# Mutating a nanobody against a GIY-YIG domain protein

The target was a GIY-YIG domain-containing protein, or possibly one domain of it, from Candidatus Nealsonbacteria bacterium CG02_land_8_20_14_3_00_37_10.

Target sequence: MTNWYNFSEDLNLVPSTEGVYLLADTYHNVAYAGRADDLRKRLSEHPDPQNSCLRRKNIEYFAFEENSNSESRETELIDKYDPECNRT

Starting nanobody: QVQLQESGGGLVQAGGSLRLSCAASGRISSIYSMGWFRQAPGKEREFVAAINWNDGSTYDADSVKGRFAISRDNAKNTVYLQMNSLKPEDTAVYYCAAIRTVKGRLYVNSVHYWGQGTQVTVSS

In silico complex, binder last:
């Protein structure tokens, strides 16, 4: 997992590869964990208009990890963080 | 890659019943529950019901408890939503979904596969 990147400045640094990601509020509290076949495309689509929890939170940061076993890795991250915006 | 195909939507009078089906075109991993969301015009997509693909436990939204029943047929790789006592507020596009389940908890915002949707319209 990378350090925190800022949505306002750093999306162009994200590779177009399979992997997992974390979304965090202004205090770096993990609000969401996800996976994508294309990390850059997926992170460029946030905030997801279908996720009201993410819309209510001030999501400012992301982190990512390139990983070809992203389904398994996503499950580990959800188990570890139990993120509010995955639950609701 | 799994594709989900819904069927069974349509127009029905209030108080009526419909049965939705969702057929999967490939293997569903045991880490998923299969289920249904719905979205009415101008509203957020909301969870309806799901069934754990591995152990058959079910999850229901409060708004449909006692009226809708979810079931599965593992041999046909299909999940069903029996909708009874339908109300006009049940009118929506219904989407089949594969929803992440971790330690028996359903993560409704971790959907891996979506269906195309089927329209259900309940007239008064």
């Amino acid at each position: 997992m990378t350090n925190w990147y800022n949505f306002s400045e750093d999306l162009n640094l994200v590779p177009s590869t399979e992997g997992v990601y974390l979304l965090a509020d202004t205090y770096h509290n993990v609000a969401y964990a996800g996976r994508a076949d294309d990390l850059r495309k997926r992170l460029s689509e946030h905030p997801d208009p279908q996720n009201s929890c993410l819309r209510r939170k001030n999501i400012e940061y992301f982190a990512f990890e390139e990983n070809s076993n992203s389904e398994s890795r996503e499950t580990e991250l959800i188990d570890k963080y139990d993120p509010e915006c995955n639950r609701t | 890659q799994v594709q989900l195909q819904e069927s069974g939507g349509g127009l029905v009078q209030a108080g009526g019943s419909l049965r939705l089906s969702c057929a999967a075109s490939g293997r569903i991993s045991s880490i998923y529950s299969m289920g249904w969301f719905r979205q009415a015009p101008g509203k957020e997509r909301e969870f309806v019901a799901a069934i754990n693909w591995n152990d058959g436990s079910t999850y229901d939204a409060d708004s449909v408890k006692g009226r809708f029943a979810i079931s599965r047929d593992n041999a046909k790789n299909t999940v069903y939503l029996q909708m009874n006592s339908l109300k006009p507020e049940d009118t929506a596009v219904y989407y089949c979904a594969a929803i992440r389940t971790v330690k028996g908890r359903l993560y409704v915002n971790s959907v891996h596969y979506w269906g195309q949707g089927t329209q259900v319209t309940v007239s008064s």

Numbering is sequential along each chain and follows no antibody scheme. The target site included an acidic helical face (E71, E74, T75, I78 and D79), the following stretch from D82 to T88, strand residues Y32 and R35, and a patch from Q50 to R56.

The 124-residue binder engaged it mainly through its third complementarity-determining loop, CDR3. Binder R100, K103 and R105 formed salt bridges with target E74, D79 and D82, respectively, while binder residues 107 to 110 gathered around target N86. All structures and binding outcomes here were computed, and none came from measurement.

## 1. N109->G

N109->G in CDR3 was predicted to strengthen binding greatly. The asparagine had rested against target N51 and N86 and hydrogen-bonded to the backbone of C85 and T88. Glycine gave up those contacts, kept the backbone bond to target N86, and exchanged a backbone bond to target Y32 for one to N51.

Elsewhere, binder S29 and I31 reached target E71 and binder W114 met Q50, although binder V102 left T75 and D79. Removing the side chain probably let the loop settle into a tight space. This mutant became the parent sequence.

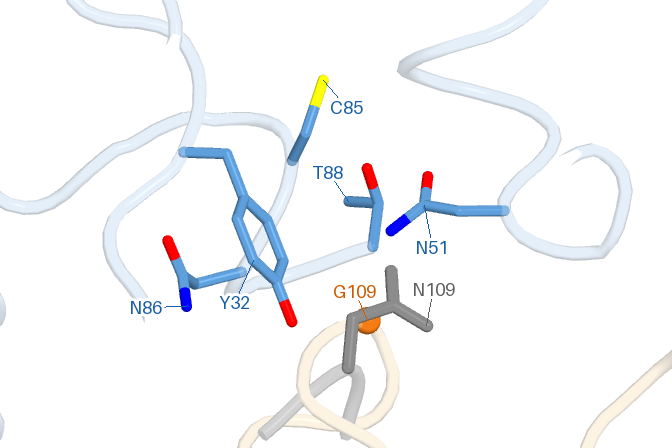
N109->G, with the old side chain in gray, the new residue in orange, and target Y32, N51, C85, N86 and T88 in blue. Here and below, any dashes link polar atoms that lie close in one sampled model; the text counts only contacts that most of the models share.

## 2. G109->Q

With G109->Q, computed binding fell sharply. Glycine had made backbone hydrogen bonds to target N51 and N86, whereas the mutant could not be placed reliably. A long side chain may have obstructed that close approach. The parent sequence was kept.

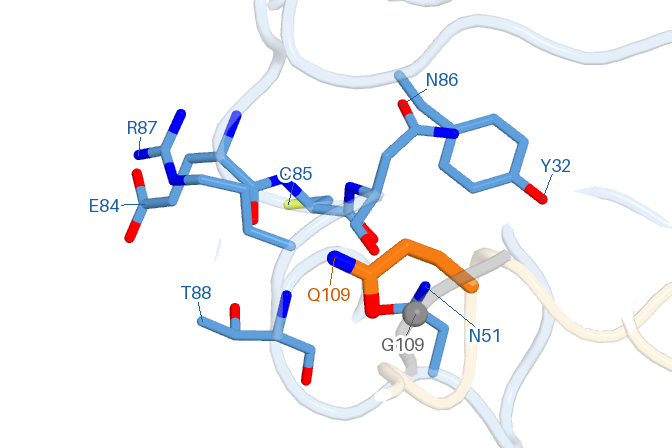
G109->Q overlaid on the parent pose, near target N51, C85 and N86.

## 3. H112->D

The CDR3 mutation H112->D was expected to reduce affinity. Histidine had lain against target R35 and hydrogen-bonded to it. Aspartate lost both interactions and sat near target E74, where like charges presumably repelled. New contacts from binder R100 to E74 and binder S110 to the N86 backbone apparently did not compensate, and the mutant was set aside.

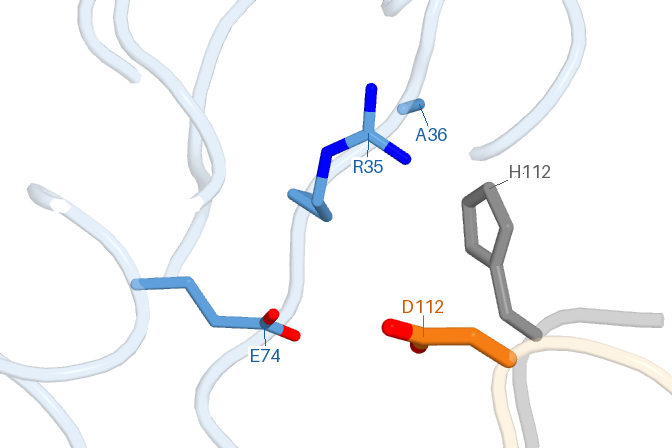
H112->D beside target R35, A36 and E74.

## 4. S110->T

S110->T, also in CDR3, was predicted to be harmful. Threonine preserved serine's hydrogen bond to target N86 and added one to that residue's backbone, so the contacts did not explain the loss. Serine stayed.

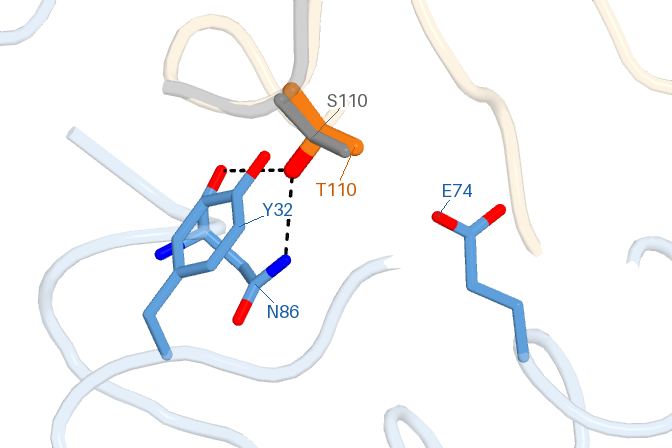
S110->T with target Y32, E74 and N86.

## 5. S29->I + R100->K + S110->F

Together, S29->I + R100->K + S110->F were predicted to weaken binding severely. In the parent sequence, CDR1 residue S29 had hydrogen-bonded to target E71, R100 had engaged E71, E74 and T75, and S110 had bonded to N86. No dependable complex emerged. Phenylalanine may have been too bulky, but its effect was not isolated.

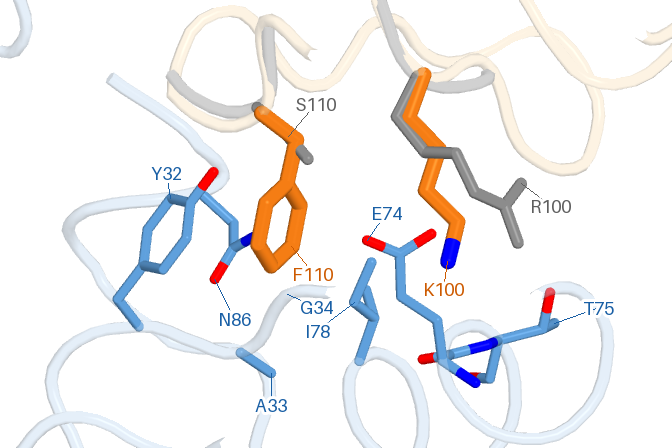
R100->K + S110->F overlaid on the parent pose, near target Y32, E74, T75 and N86.

## 6. V108->L

Computed binding went down with V108->L. This CDR3 valine had nestled against target T88. Leucine lost that contact while gaining a backbone hydrogen bond to N86, and binder framework residue E44 lost its bond to target S52. The shorter valine seemed the better fit and was retained.

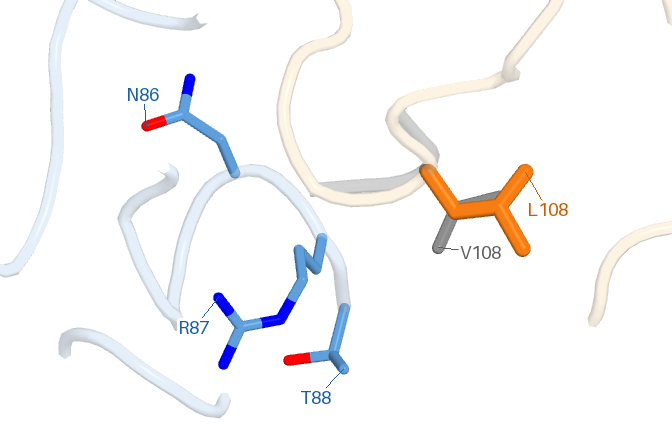
V108->L beside target N86, R87 and T88.

## 7. Y107->I

Y107->I in CDR3 was expected to reduce affinity substantially. Tyrosine had spanned target I78, N86 and R87, but isoleucine reached only N86. Although binder V102 gained contact with T75, the salt bridges from binder E44, K103 and R105 disappeared. The broad ring may therefore have helped position the wider interface.

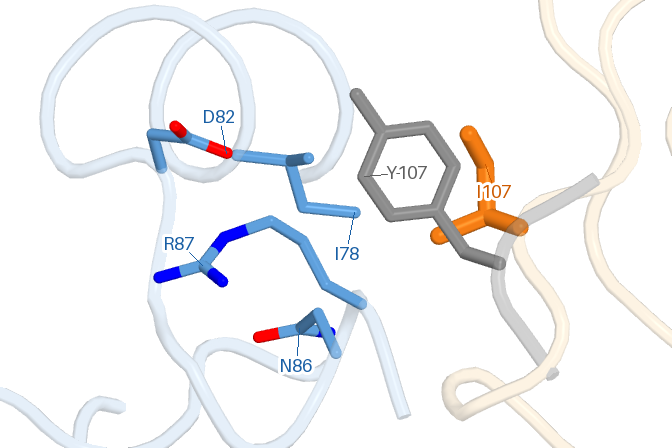
Y107->I among target I78, D82, N86 and R87.

## 8. G109->L

G109->L was predicted to be very harmful. In place of glycine's backbone bonds to target N51 and N86, there was no trustworthy binding arrangement. Nonpolar leucine fared like polar glutamine, suggesting that size or backbone flexibility mattered more here than polarity.

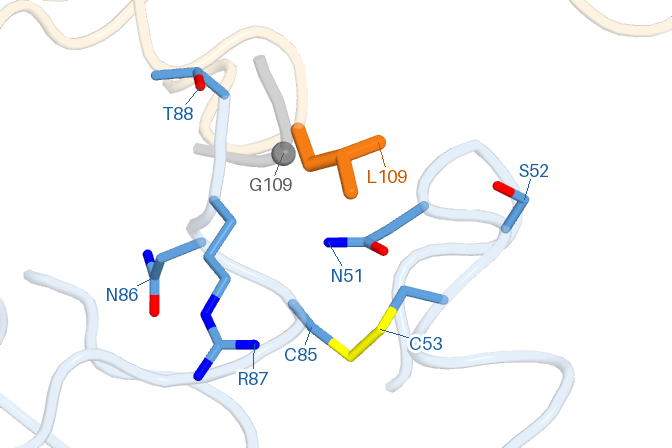
G109->L near target N51, C53, C85 and N86.

## 9. V102->T + V108->Y + G109->K

Combining V102->T + V108->Y + G109->K sent computed binding far down. The two CDR3 valines had touched target I78 and T88, and glycine had bonded to N51 and N86. The mutant's placement was uncertain. Crowding at binder position 109 would fit the earlier results, though either valine mutation could have contributed.

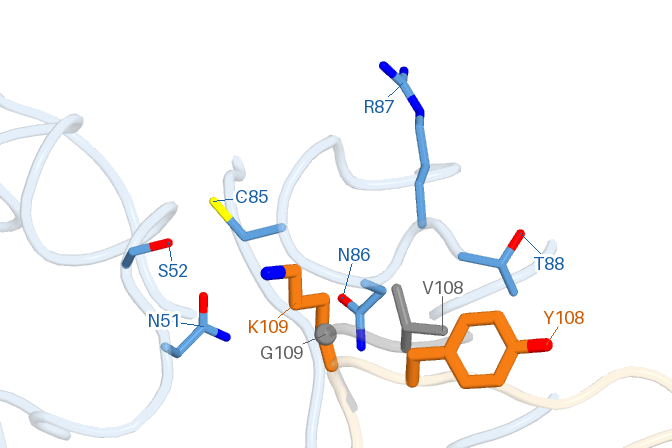
V108->Y + G109->K with target N51, N86 and T88.

## 10. S29->E + R100->K + Y107->L

A large loss of affinity was predicted for S29->E + R100->K + Y107->L. At binder position 29, a hydrogen bond to target E71 gave way to neighboring negative charges. Leucine at 107 kept contact with target I78 and R87 but lost N86. Lysine preserved arginine's salt bridge to target E74 and hydrogen bonds to T75 and the E71 backbone, making the other two mutations the likelier causes.

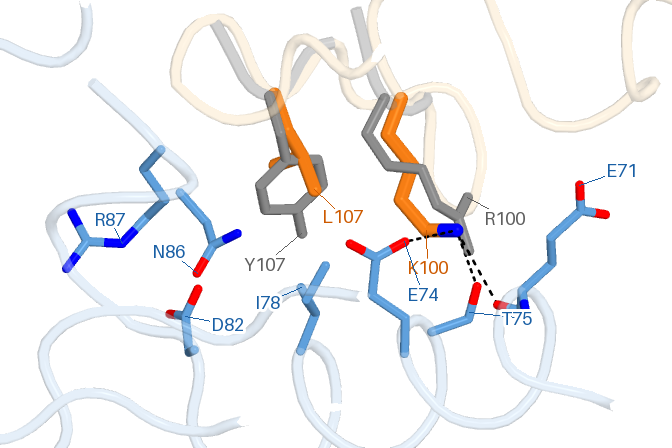
R100->K + Y107->L among target E71, E74, T75, I78, N86 and R87.

## 11. Y107->N

Y107->N was predicted to weaken binding markedly. Asparagine still touched target N86 but lost I78 and R87, and binder E44 no longer bonded to target S52. As with isoleucine, a smaller side chain apparently could not cover the surface that the ring had occupied.

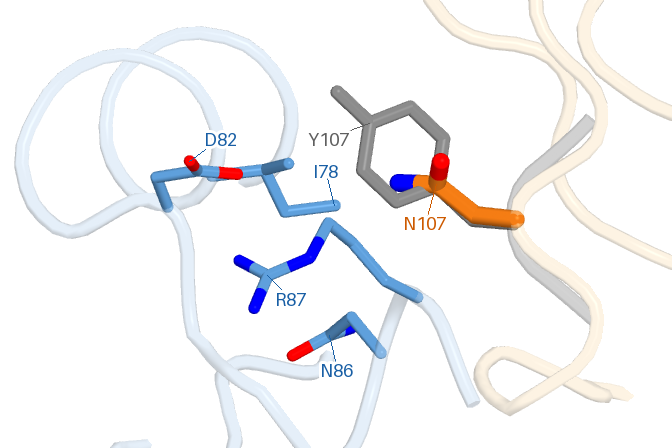
Y107->N beside target I78, D82, N86 and R87.

## 12. S110->E

Computed binding dropped steeply with S110->E. Serine had offered a compact hydrogen-bonding group to target N86, and the mutant yielded no convincing complex. Glutamate probably brought too much length, along with a negative charge near target E74.

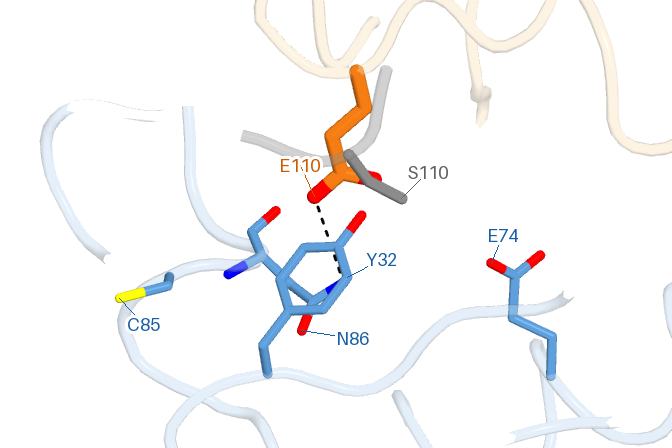
S110->E with target Y32, E74, C85 and N86.

## 13. I31->K + Y32->T + S110->D

The mutations I31->K + Y32->T + S110->D were expected to reduce affinity greatly. In CDR1, binder I31 had touched target E71 and binder Y32 had hydrogen-bonded to target R35, while S110 in CDR3 had bonded to N86. With all three replaced and no reliable structure, the cause could not be assigned.

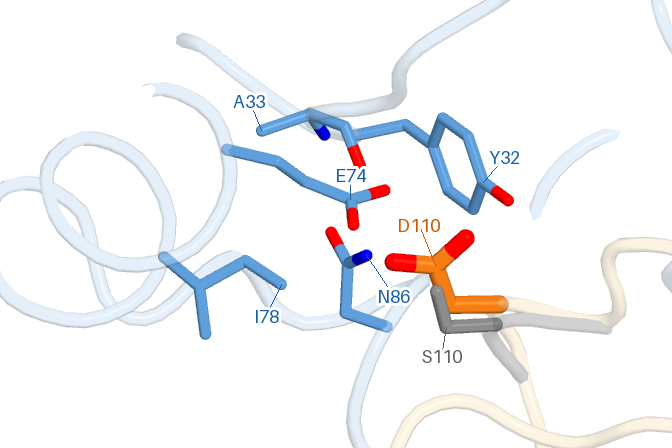
S110->D overlaid on the parent pose, near target Y32, E74, I78 and N86.

## 14. Y32->R + V108->A + G109->Q

Y32->R + V108->A + G109->Q was predicted to be highly damaging. The original residues had contacted target R35, T88, N51 and N86, but the mutant could not be positioned with confidence. G109->Q alone had produced a similar result, so little could be learned about its companions.

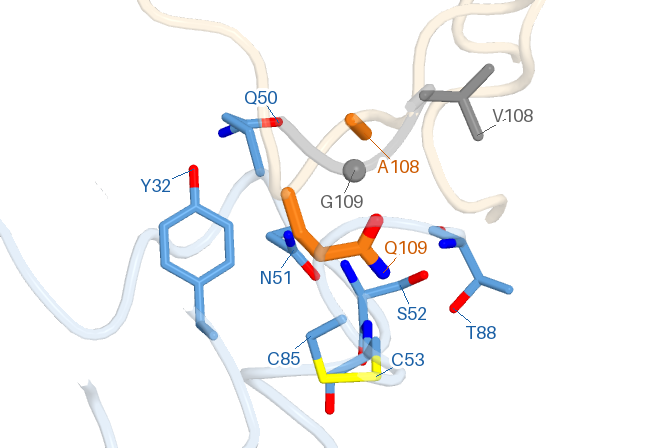
V108->A + G109->Q overlaid on the parent pose, near target N51, C85 and T88.

## 15. R100->N + V102->L + Y107->L

Predicted binding was much weaker with R100->N + V102->L + Y107->L. Asparagine removed the charge that had paired with target E74, while the leucines replaced two residues resting on target I78. Any of these could have loosened the hold on the helix, but the model was too uncertain to show new contacts.

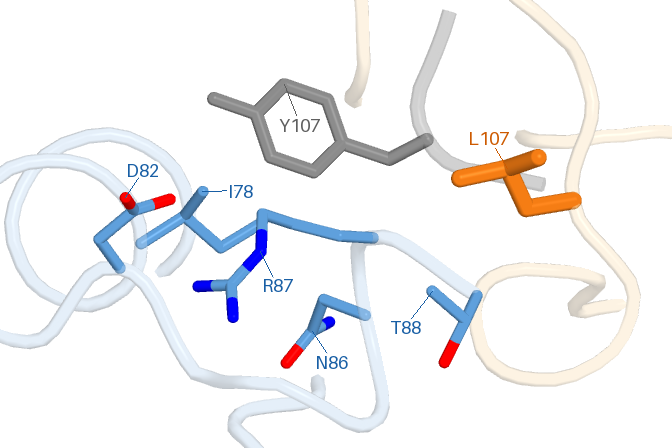
Y107->L overlaid on the parent pose, near target I78, N86 and R87.

## 16. R105->L + V108->P + S110->A

For R105->L + V108->P + S110->A, computed binding declined heavily. No credible arrangement was found. Leucine could not reproduce the salt bridge to target D82, nor alanine a side-chain hydrogen bond to N86, and proline may have distorted the loop beside target T88. Their separate effects remained unknown.

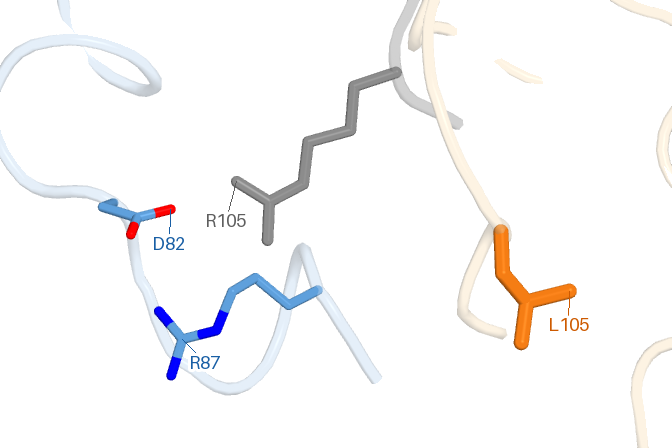
R105->L overlaid on the parent pose, beside target D82 and R87.

## 17. R100->Y

R100->Y was expected to cost a great deal of affinity. Arginine had paired with target E74 and hydrogen-bonded to T75 and the E71 backbone, whereas the tyrosine mutant had no well-defined placement. A rigid, neutral ring was probably a poor substitute for a flexible cation on this acidic surface.

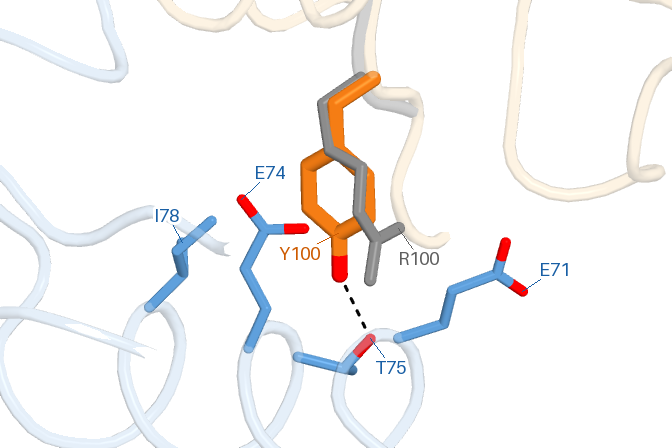
R100->Y against target E71, E74, T75 and I78.

## 18. R100->E + Y107->H + Y113->W

The combination R100->E + Y107->H + Y113->W was predicted to weaken binding drastically. It reversed the charge facing target E74, shrank the ring against I78, and enlarged a CDR3 residue that had only grazed target D37. Charge repulsion was a plausible cause, though no dependable structure supported it. The parent sequence still carried only N109->G.

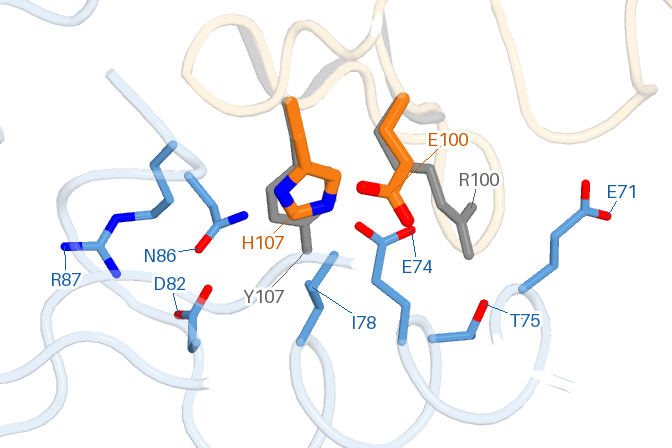
R100->E + Y107->H overlaid on the parent pose, near target E74, I78, N86 and R87.

## 19. D55->G + R100->K + H112->D

D55->G + R100->K + H112->D was expected to enhance affinity. Lysine kept arginine's polar interactions and also lay against target E74 and I78. D112 touched target R35 but lacked histidine's hydrogen bond and sat near the like charge of E74. Binder position 55, in CDR2, made no consistent contact before or after.

Binder Y32 gained contact with target E71, and V102 regained T75 and D79, while binder S29 and W114 lost their contacts with E71 and Q50. Closer packing on the helix may have helped, but no single mutation could be credited, and H112->D alone had been predicted to be harmful. All three were carried forward.

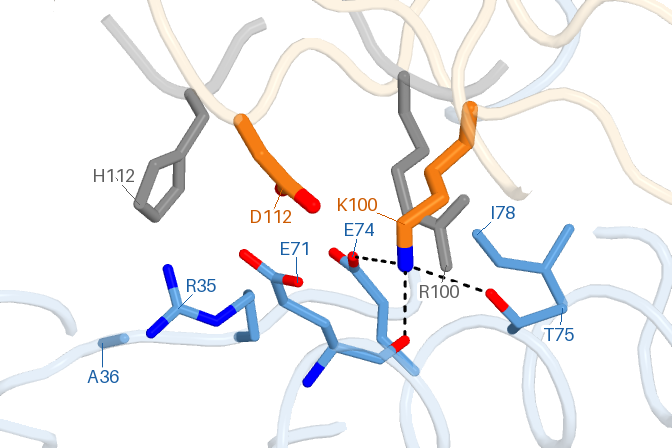
R100->K + H112->D with target R35, E71, E74, T75 and I78.

## The resulting design

The best design carried D55->G + R100->K + N109->G + H112->D. Its predicted binding was far stronger than that of the starting nanobody, and its interface was modelled with moderate confidence.

Final sequence: QVQLQESGGGLVQAGGSLRLSCAASGRISSIYSMGWFRQAPGKEREFVAAINWNGGSTYDADSVKGRFAISRDNAKNTVYLQMNSLKPEDTAVYYCAAIKTVKGRLYVGSVDYWGQGTQVTVSS

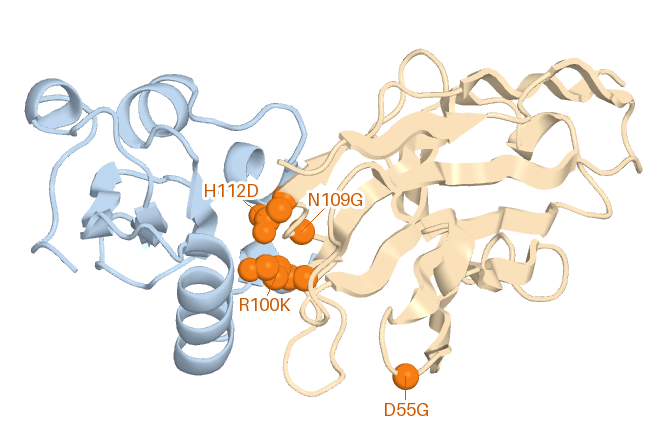
The final complex, with the target in pale blue, the binder in pale orange and the mutated side chains as orange spheres.

## What this target wants from a binder

The predictions favored a CDR3 whose backbone lay close to target N86, with glycine at binder position 109, a compact valine at 108 and a small serine at 110. They also favored tyrosine at 107, spanning target I78, N86 and R87, and a flexible cation, lysine or arginine, at 100 facing target E74. Binder V102 added packing on the helix, and E44, K103 and R105 supplied salt bridges, although none of these four was tested alone.

The changes to avoid, by these predictions, were added bulk at binder positions 108 to 110, smaller side chains at 107, loss of positive charge at 100, and acidic residues at 110. Aspartate at 112 depended on context, lowering computed binding alone yet appearing in the best combination.